# Side-chain swaps in a nanobody against a BrnT family toxin

The starting design is a nanobody (VHH) that sets its three binding loops, CDR1 to CDR3, against a bacterial BrnT family toxin. All structures and binding changes described here are computed predictions, not experimental observations.

Target sequence: MSAFEYDEAKSQANLEKHGISFSDAQAIWADPDALEVQARSEDEPRFLVIGMIGQKHWSAVVTYRGTITRLISVRRSRKSEVYLYES

Starting nanobody: QVQLVETGGGLVQPGGSLKLSCAASGSTSRLSIMGWYRQAPGKQRELVATMTIRGRIMSEDSVKGRFTISRDNAKNTVYLQMNSLKPEDTAVYYCNAAVRGRRLEEYWGQGTQVTVSS

The predicted pose of the binder on its target:
């Protein structure tokens, strides 16, 4: 079972901006076909996790601290990200 | 794991054509995306075209209409037909392939030189 962490204020801001809280976004990890790709970053390595919740594709920016997954942002997937997911 | 072998590069005059081939071998059972990138001297490597195993294509605007990507999934081979070549197409062309798992594992060929000059 994966453990998650995140900034609660950022989760609420993400809900307002993108329509999903980081708590609800954890459902991305229930998708057995979820795809992780490396994202560009200046400091701590970041990854993009692309997965479905219901009929919608979501992309989560995360970083890892040991076995803990830190959620940074979550939004609807772009066409290029869906392209990778469906590949 | 996966080895990529490119062929078909060379010297060609402006307006000419070339066809590049790239065959994948090794652990190819989950091979998903194959395609081509290019790198001109002093520039960053850039996307030319990719194709998913289902035939979906993504390509750079500057090559649309001139370059055609195709794929033979039974041979794990991707092709790039390059027509109406211009001097600015001069670059090393790299085959790229991804194997689908929890992550896309990328593999790169050694590159093949394409030179378009009078």
């Amino acid at each position: 079972m994966s453990a998650f962490e995140y900034d609660e204020a950022k989760s609420q801001a993400n809900l307002e901006k993108h329509g999903i809280s980081f708590s609800d976004a954890q459902a991305i990890w229930a998708d057995p076909d979820a795809l992780e790709v490396q994202a560009r970053s200046e400091d701590e390595p970041r990854f993009l996790v692309i997965g479905m919740i219901g009929q919608k594709h979501w992309s989560a920016v995360v970083t890892y601290r040991g076995t803990i997954t830190r959620l940074i942002s979550v939004r609807r997937s772009r066409k290029s990200e869906v392209y990778l997911y469906e590949s | 794991q996966v080895q990529l072998v490119e062929t078909g590069g060379g010297l060609v005059q402006p307006g000419g054509s070339l066809k590049l081939s790239c065959a994948a071998s090794g652990s190819t059972s989950r091979l998903s995306i194959m395609g081509w990138y290019r790198q001109a001297p002093g520039k960053q490597r850039e996307l030319v075209a990719t194709m998913t195993i289902r035939g979906r294509i993504m390509s750079e605007d500057s090559v649309k209409g001139r370059f055609t990507i195709s794929r033979d999934n039974a041979k794990n081979t991707v092709y790039l037909q390059m027509n109406s070549l211009k001097p600015e197409d001069t670059a090393v062309y790299y085959c790229n392939a991804a194997v689908r798992g929890r992550r896309l594992e990328e593999y790169w060929g050694q590159g093949t030189q394409v030179t378009v000059s009078s």

Residues are numbered sequentially along each chain, not by an antibody scheme.

CDR1 and CDR2 sit against the target's C-terminal helix and tail. Binder S32 and I33 rest on target S87, while binder T50, T52, R56 and M58 surround target Y83, and R56 also forms a salt bridge with target E86. In CDR3, binder R100 hydrogen-bonds to the target backbone, R102 and R103 engage the target strand at E36, and L104 lies against target L35 and L84.

Each trial makes one swap in the parent sequence, the best binder design so far.

## Trial 1: R100->K

After R100->K, the binder is predicted to bind tighter. Arginine hydrogen-bonds to the backbone of target D33 and Y85, whereas lysine bonds to that of Y85 and S87, still touching L35. Its compact charged tip may suit the carbonyls at the helix end. Binder L104 also shifts from target L35 to V37 and gains a backbone hydrogen bond with E36, while binder S32 eases off target S87. K100 enters the parent sequence.

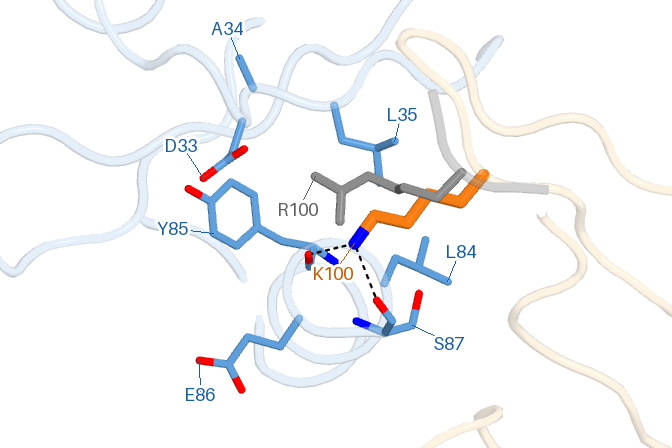
R100->K, with the old side chain in gray, the new in orange, and target residues including D33, L35, Y85 and S87 in blue. The close-ups each come from a single predicted structure, whose polar contacts are dashed; the text goes by what most predictions agree on, which may be fewer bonds.

## Trial 2: L104->A

With L104->A, the binder is expected to bind far less tightly. The parent's leucine touches target V37 and L84, bridging strand and helix. The variant has no reliable modelled placement, but alanine is probably too small to fill this hydrophobic space. L104 stays.

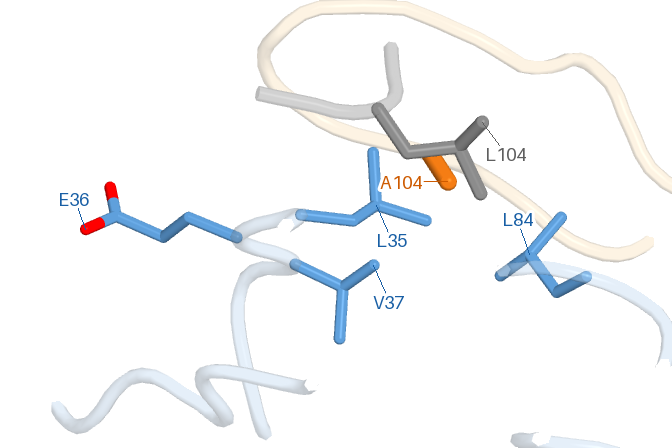
L104->A beside target L35, E36, V37 and L84.

## Trial 3: I33->L

Due to I33->L, the predicted interaction is undermined. Both side chains reach from CDR1 to target Y83 and S87, and binder L104 even regains target L35, so the contacts do not explain the loss. The parent keeps I33.

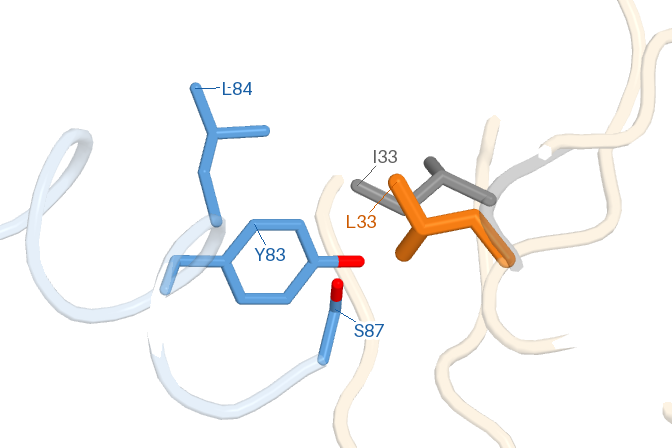
I33->L beside target Y83, L84 and S87.

## Trial 4: S32->L

After S32->L, the binder is predicted to bind more loosely. This CDR1 serine only grazes target S87, and how the variant sits is uncertain. A bulky leucine may crowd the edge of the interface. The swap is dropped.

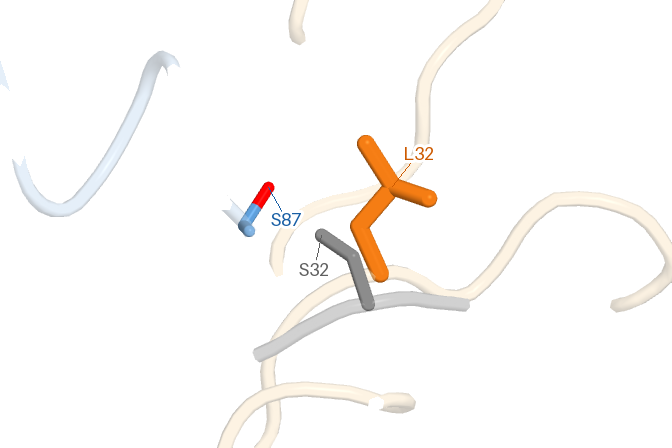
S32->L next to target S87.

## Trial 5: R102->K

With R102->K, the binder is expected to bind more tightly. The backbone hydrogen bond between this CDR3 position and target E36 survives, the salt bridge to E36 disappears, and binder S32 settles back onto target S87. That salt bridge seems dispensable, though the contacts give no clear cause for the gain. K102 is carried forward.

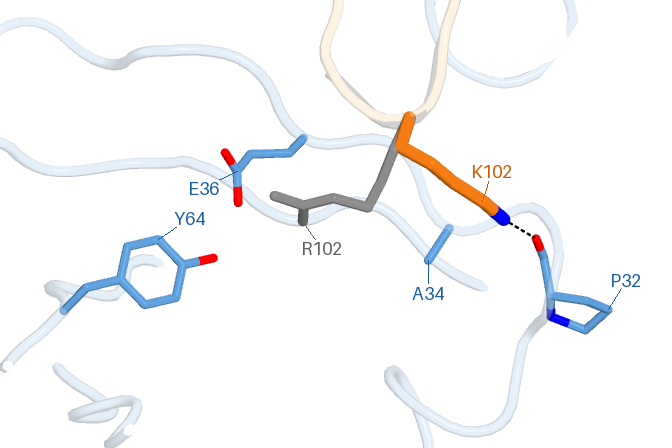
R102->K with target P32, A34, E36 and Y64.

## Trial 6: T52->I

Due to T52->I, the modelled interaction is severely undermined. Threonine in CDR2 lies against target Y83 and S87, and the variant cannot be placed with confidence. A larger, wholly nonpolar side chain may fit poorly beside their polar groups. The parent is unchanged.

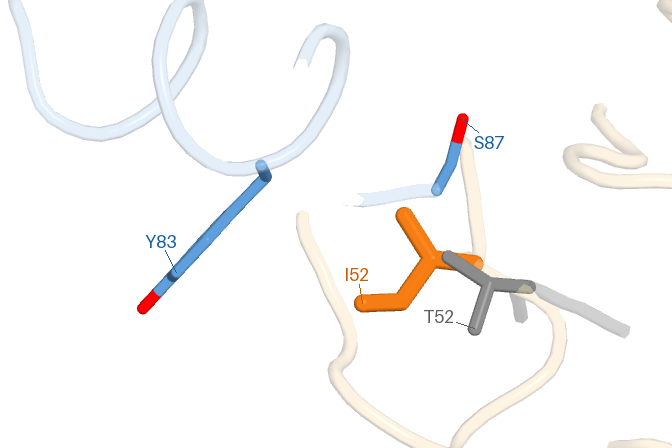
T52->I beside target Y83 and S87.

## Trial 7: R103->K

After R103->K, the binder is predicted to bind more loosely. Lysine preserves the packing and salt bridge with target E36 but loses target F47, and binder S32 slips off target S87. Charge alone appears insufficient: arginine's longer reach and flat guanidinium group probably suit the aromatic ring. R103 stays.

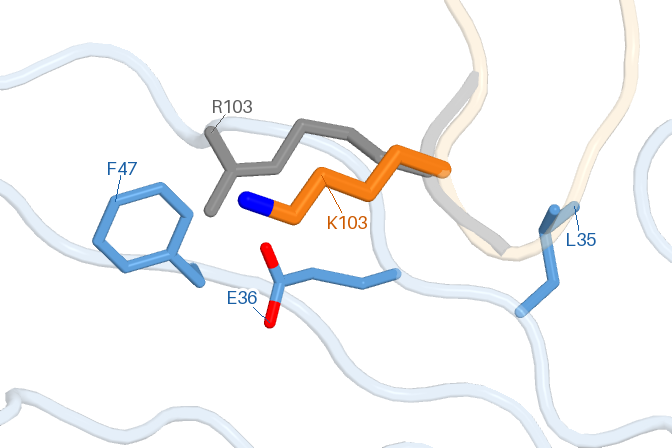
R103->K with target L35, E36 and F47.

## Trial 8: R54->G

With R54->G, the binder is expected to bind less tightly. This CDR2 arginine only brushes target E86. Glycine makes no lasting contact, although binder K100 gains a hydrogen bond to the backbone of target L84. These changes do little to explain the decline, and R54 is retained.

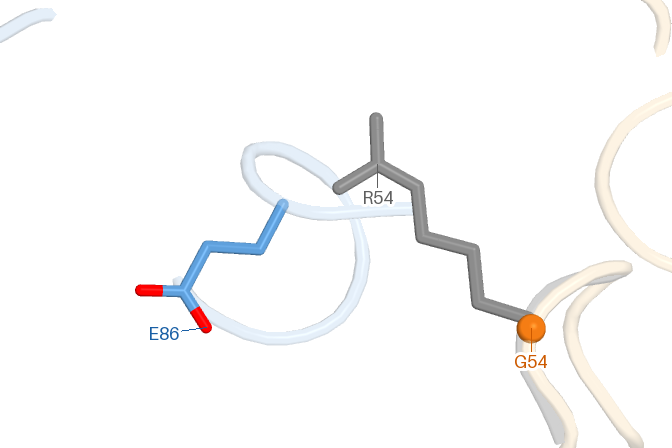
R54->G near target E86.

## Trial 9: R103->N

Due to R103->N, the predicted interaction is greatly weakened. No dependable arrangement emerges for the variant. Short, neutral asparagine cannot form the salt bridge with target E36 and probably misses F47 too, which would explain why it fares worse than lysine. The swap is discarded.

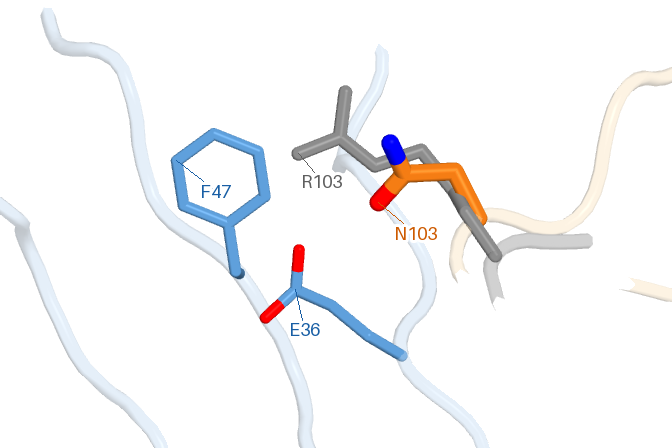
R103->N beside target E36 and F47.

## Trial 10: I33->H

After I33->H, the binder is predicted to bind far more loosely. Isoleucine offers target Y83 and S87 a branched aliphatic surface that a flat, polar ring may be unable to match, although the variant's own contacts are uncertain. I33 remains.

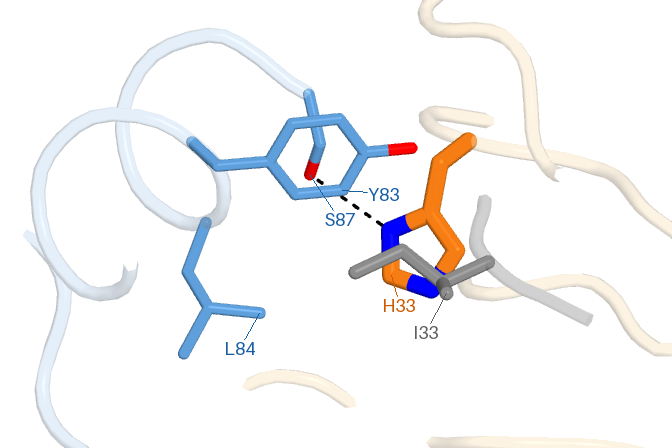
I33->H with target Y83, L84 and S87.

## Trial 11: L104->F

With L104->F, the binder is expected to bind much less tightly. Leucine fits against target V37 and L84, whereas the phenylalanine variant finds no convincing position. Together with the alanine result, this suggests a site that selects for size and shape as well as hydrophobicity. The parent keeps L104.

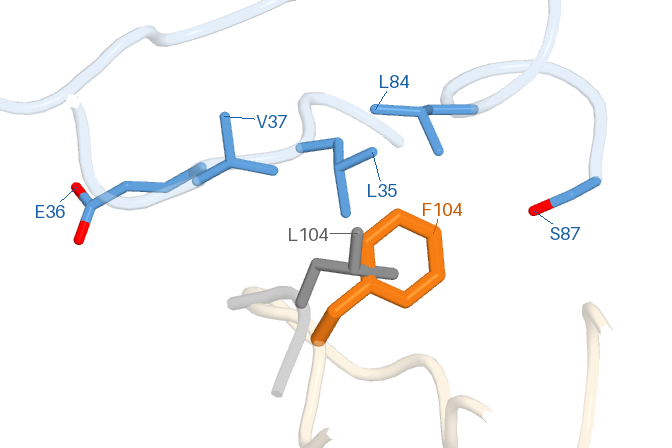
L104->F among target L35, E36, V37 and L84.

## Trial 12: M58->H

Due to M58->H, the computed interaction is badly undermined. In the parent, this CDR2 methionine leans on target Y83. The variant's placement is unclear, but a flexible, nonpolar chain plausibly molds to the tyrosine ring better than rigid histidine does. M58 stays.

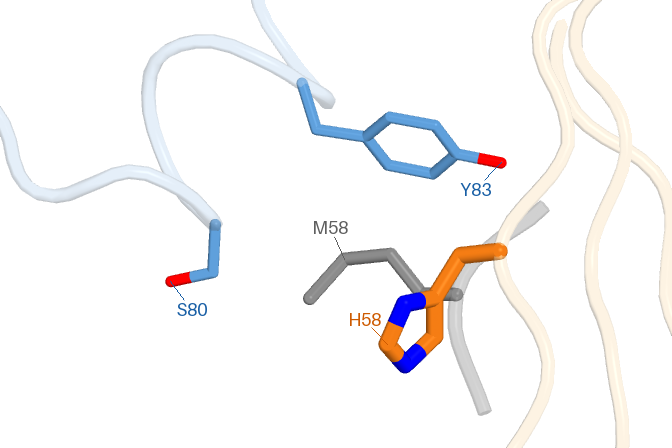
M58->H beside target S80 and Y83.

## Trial 13: K100->L

After K100->L, the binder is predicted to bind much more loosely. The model gives no trustworthy complex. Leucine might still touch target L35, but its side chain cannot donate lysine's hydrogen bonds to the backbone of target Y85 and S87, a probable cause of the loss. K100 is retained.

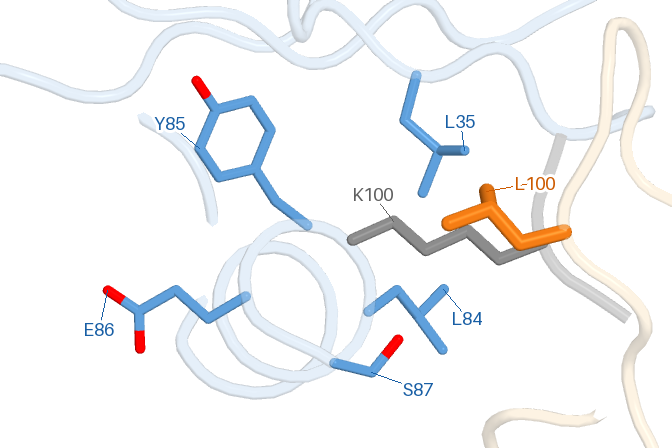
K100->L overlaid on the parent's pose, with target L35, Y85 and S87.

## Trial 14: T52->D

With T52->D, the binder is expected to bind more tightly. Position 52 still touches target S87 but exchanges its packing against Y83 for a hydrogen bond from its own backbone to that tyrosine. Binder K100 adds a bond to the backbone of target L84 and contact with Y85, while binder S32 and I33 lose their packing on target S87 and Y83, respectively. The gain may come from a small resettling that improves hydrogen bonding, since aspartate forms no salt bridge with the target. D52 joins the parent sequence.

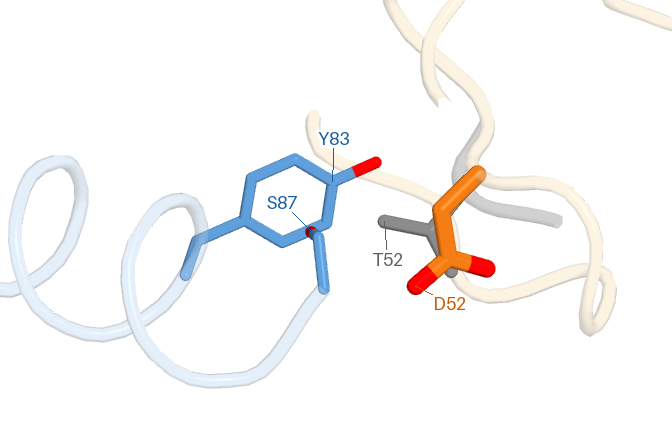
T52->D beside target Y83 and S87.

## Trial 15: R54->K

Due to R54->K, the predicted interaction is sharply undermined. Both residues merely skim target E86, and the only contact lost is the packing of binder K100 against target Y85. This hardly explains so large a drop, especially as glycine, which removes the charge, costs less in the earlier parent. R54 stays.

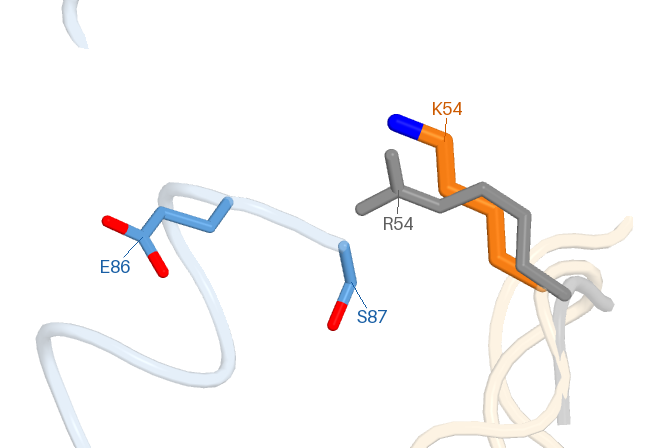
R54->K near target E86 and S87.

## Trial 16: K100->W

After K100->W, the binder is predicted to bind far more loosely. Lysine now bonds to the backbone of target L84, Y85 and S87. The variant has no well-defined binding mode, and a bulky, neutral indole presumably cannot replace an ammonium group among those carbonyls. The swap is dropped.

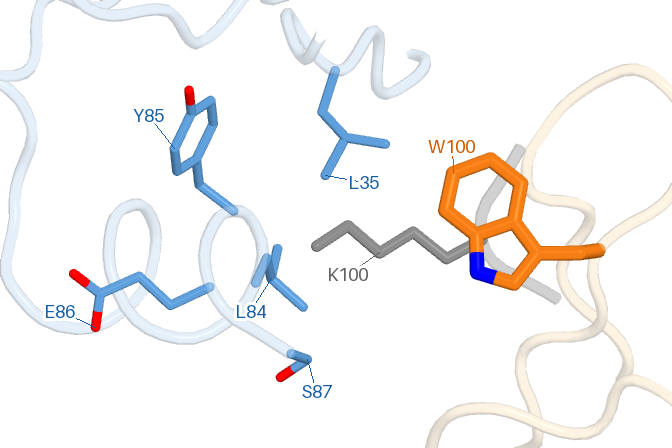
K100->W overlaid on the parent's pose, with target L35, L84, Y85 and S87.

## Trial 17: I33->V

With I33->V, the binder is expected to bind less tightly. Valine touches target Y83 instead of S87, and binder K100 no longer rests against target Y85. Since leucine and histidine also fall short, isoleucine's particular shape seems to matter. I33 is kept.

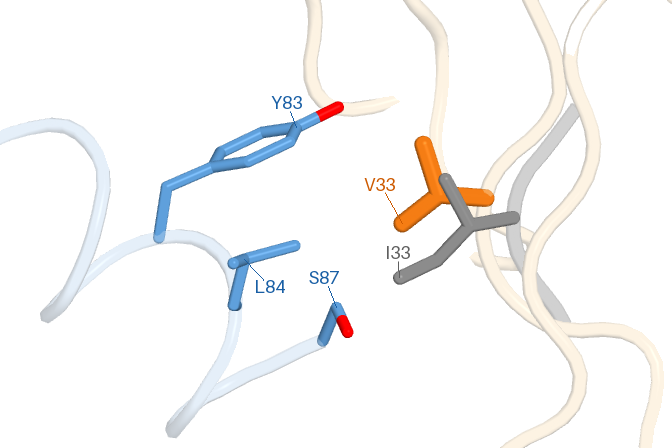
I33->V beside target Y83, L84 and S87.

## Trial 18: K100->T

Due to K100->T, the modelled interaction is greatly weakened. The variant cannot be reliably positioned. Threonine can donate a hydrogen bond, but it is uncharged and probably too short to reach the target backbone at L84, Y85 and S87. K100 remains.

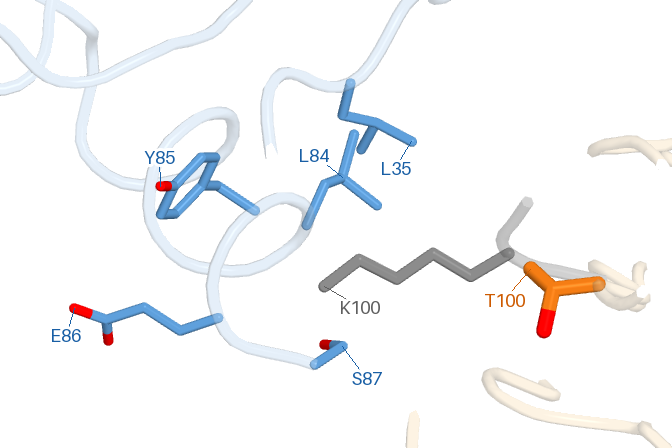
K100->T overlaid on the parent's pose, with target L35, L84, Y85 and S87.

## The resulting design

The best design carries R100->K, R102->K and T52->D. It is predicted to bind much more tightly than the starting nanobody, with moderate confidence in the modelled interface.

Final nanobody: QVQLVETGGGLVQPGGSLKLSCAASGSTSRLSIMGWYRQAPGKQRELVATMDIRGRIMSEDSVKGRFTISRDNAKNTVYLQMNSLKPEDTAVYYCNAAVKGKRLEEYWGQGTQVTVSS

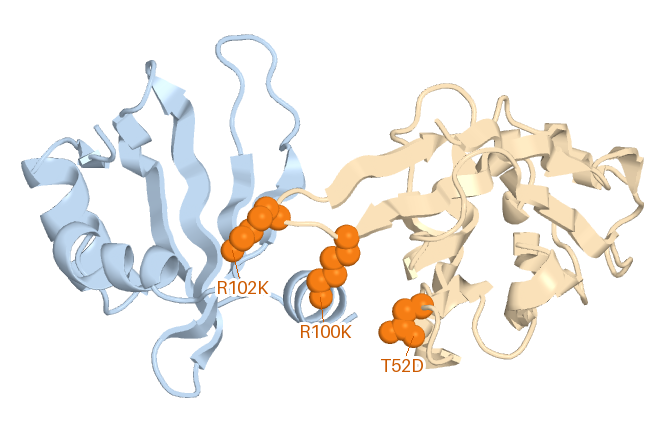
The whole final complex, with the target in pale blue, the binder in pale orange, and side chains that differ from the start as orange spheres.

## What this target wants from a binder

The predictions favor a binder that holds both the end of the target's C-terminal helix and the strand around target E36. In CDR3, they favor lysine at 100 to bond with the backbone at the helix end, arginine at 103 to meet target E36 and F47, and a medium-sized hydrophobic leucine at 104 against target V37 and L84. Binder positions 102 and 104 pair with the target strand through their backbones, with lysine preferred to arginine at 102.

Around target Y83 and S87, the favored binder residues are branched I33, small, polar D52 and flexible M58. Binder R56 contacts target Y83 and E86, though no swap tests it.

The predictions argue against neutral replacements at binder position 100, much smaller or larger side chains at 104, bulkier hydrophobic ones at 32 and 52, and histidine at 33 or 58. Conservative swaps also call for care: arginine to lysine improves predicted binding at 100 and 102, yet weakens it at 103 and strongly so at 54, a position that scarcely meets the target.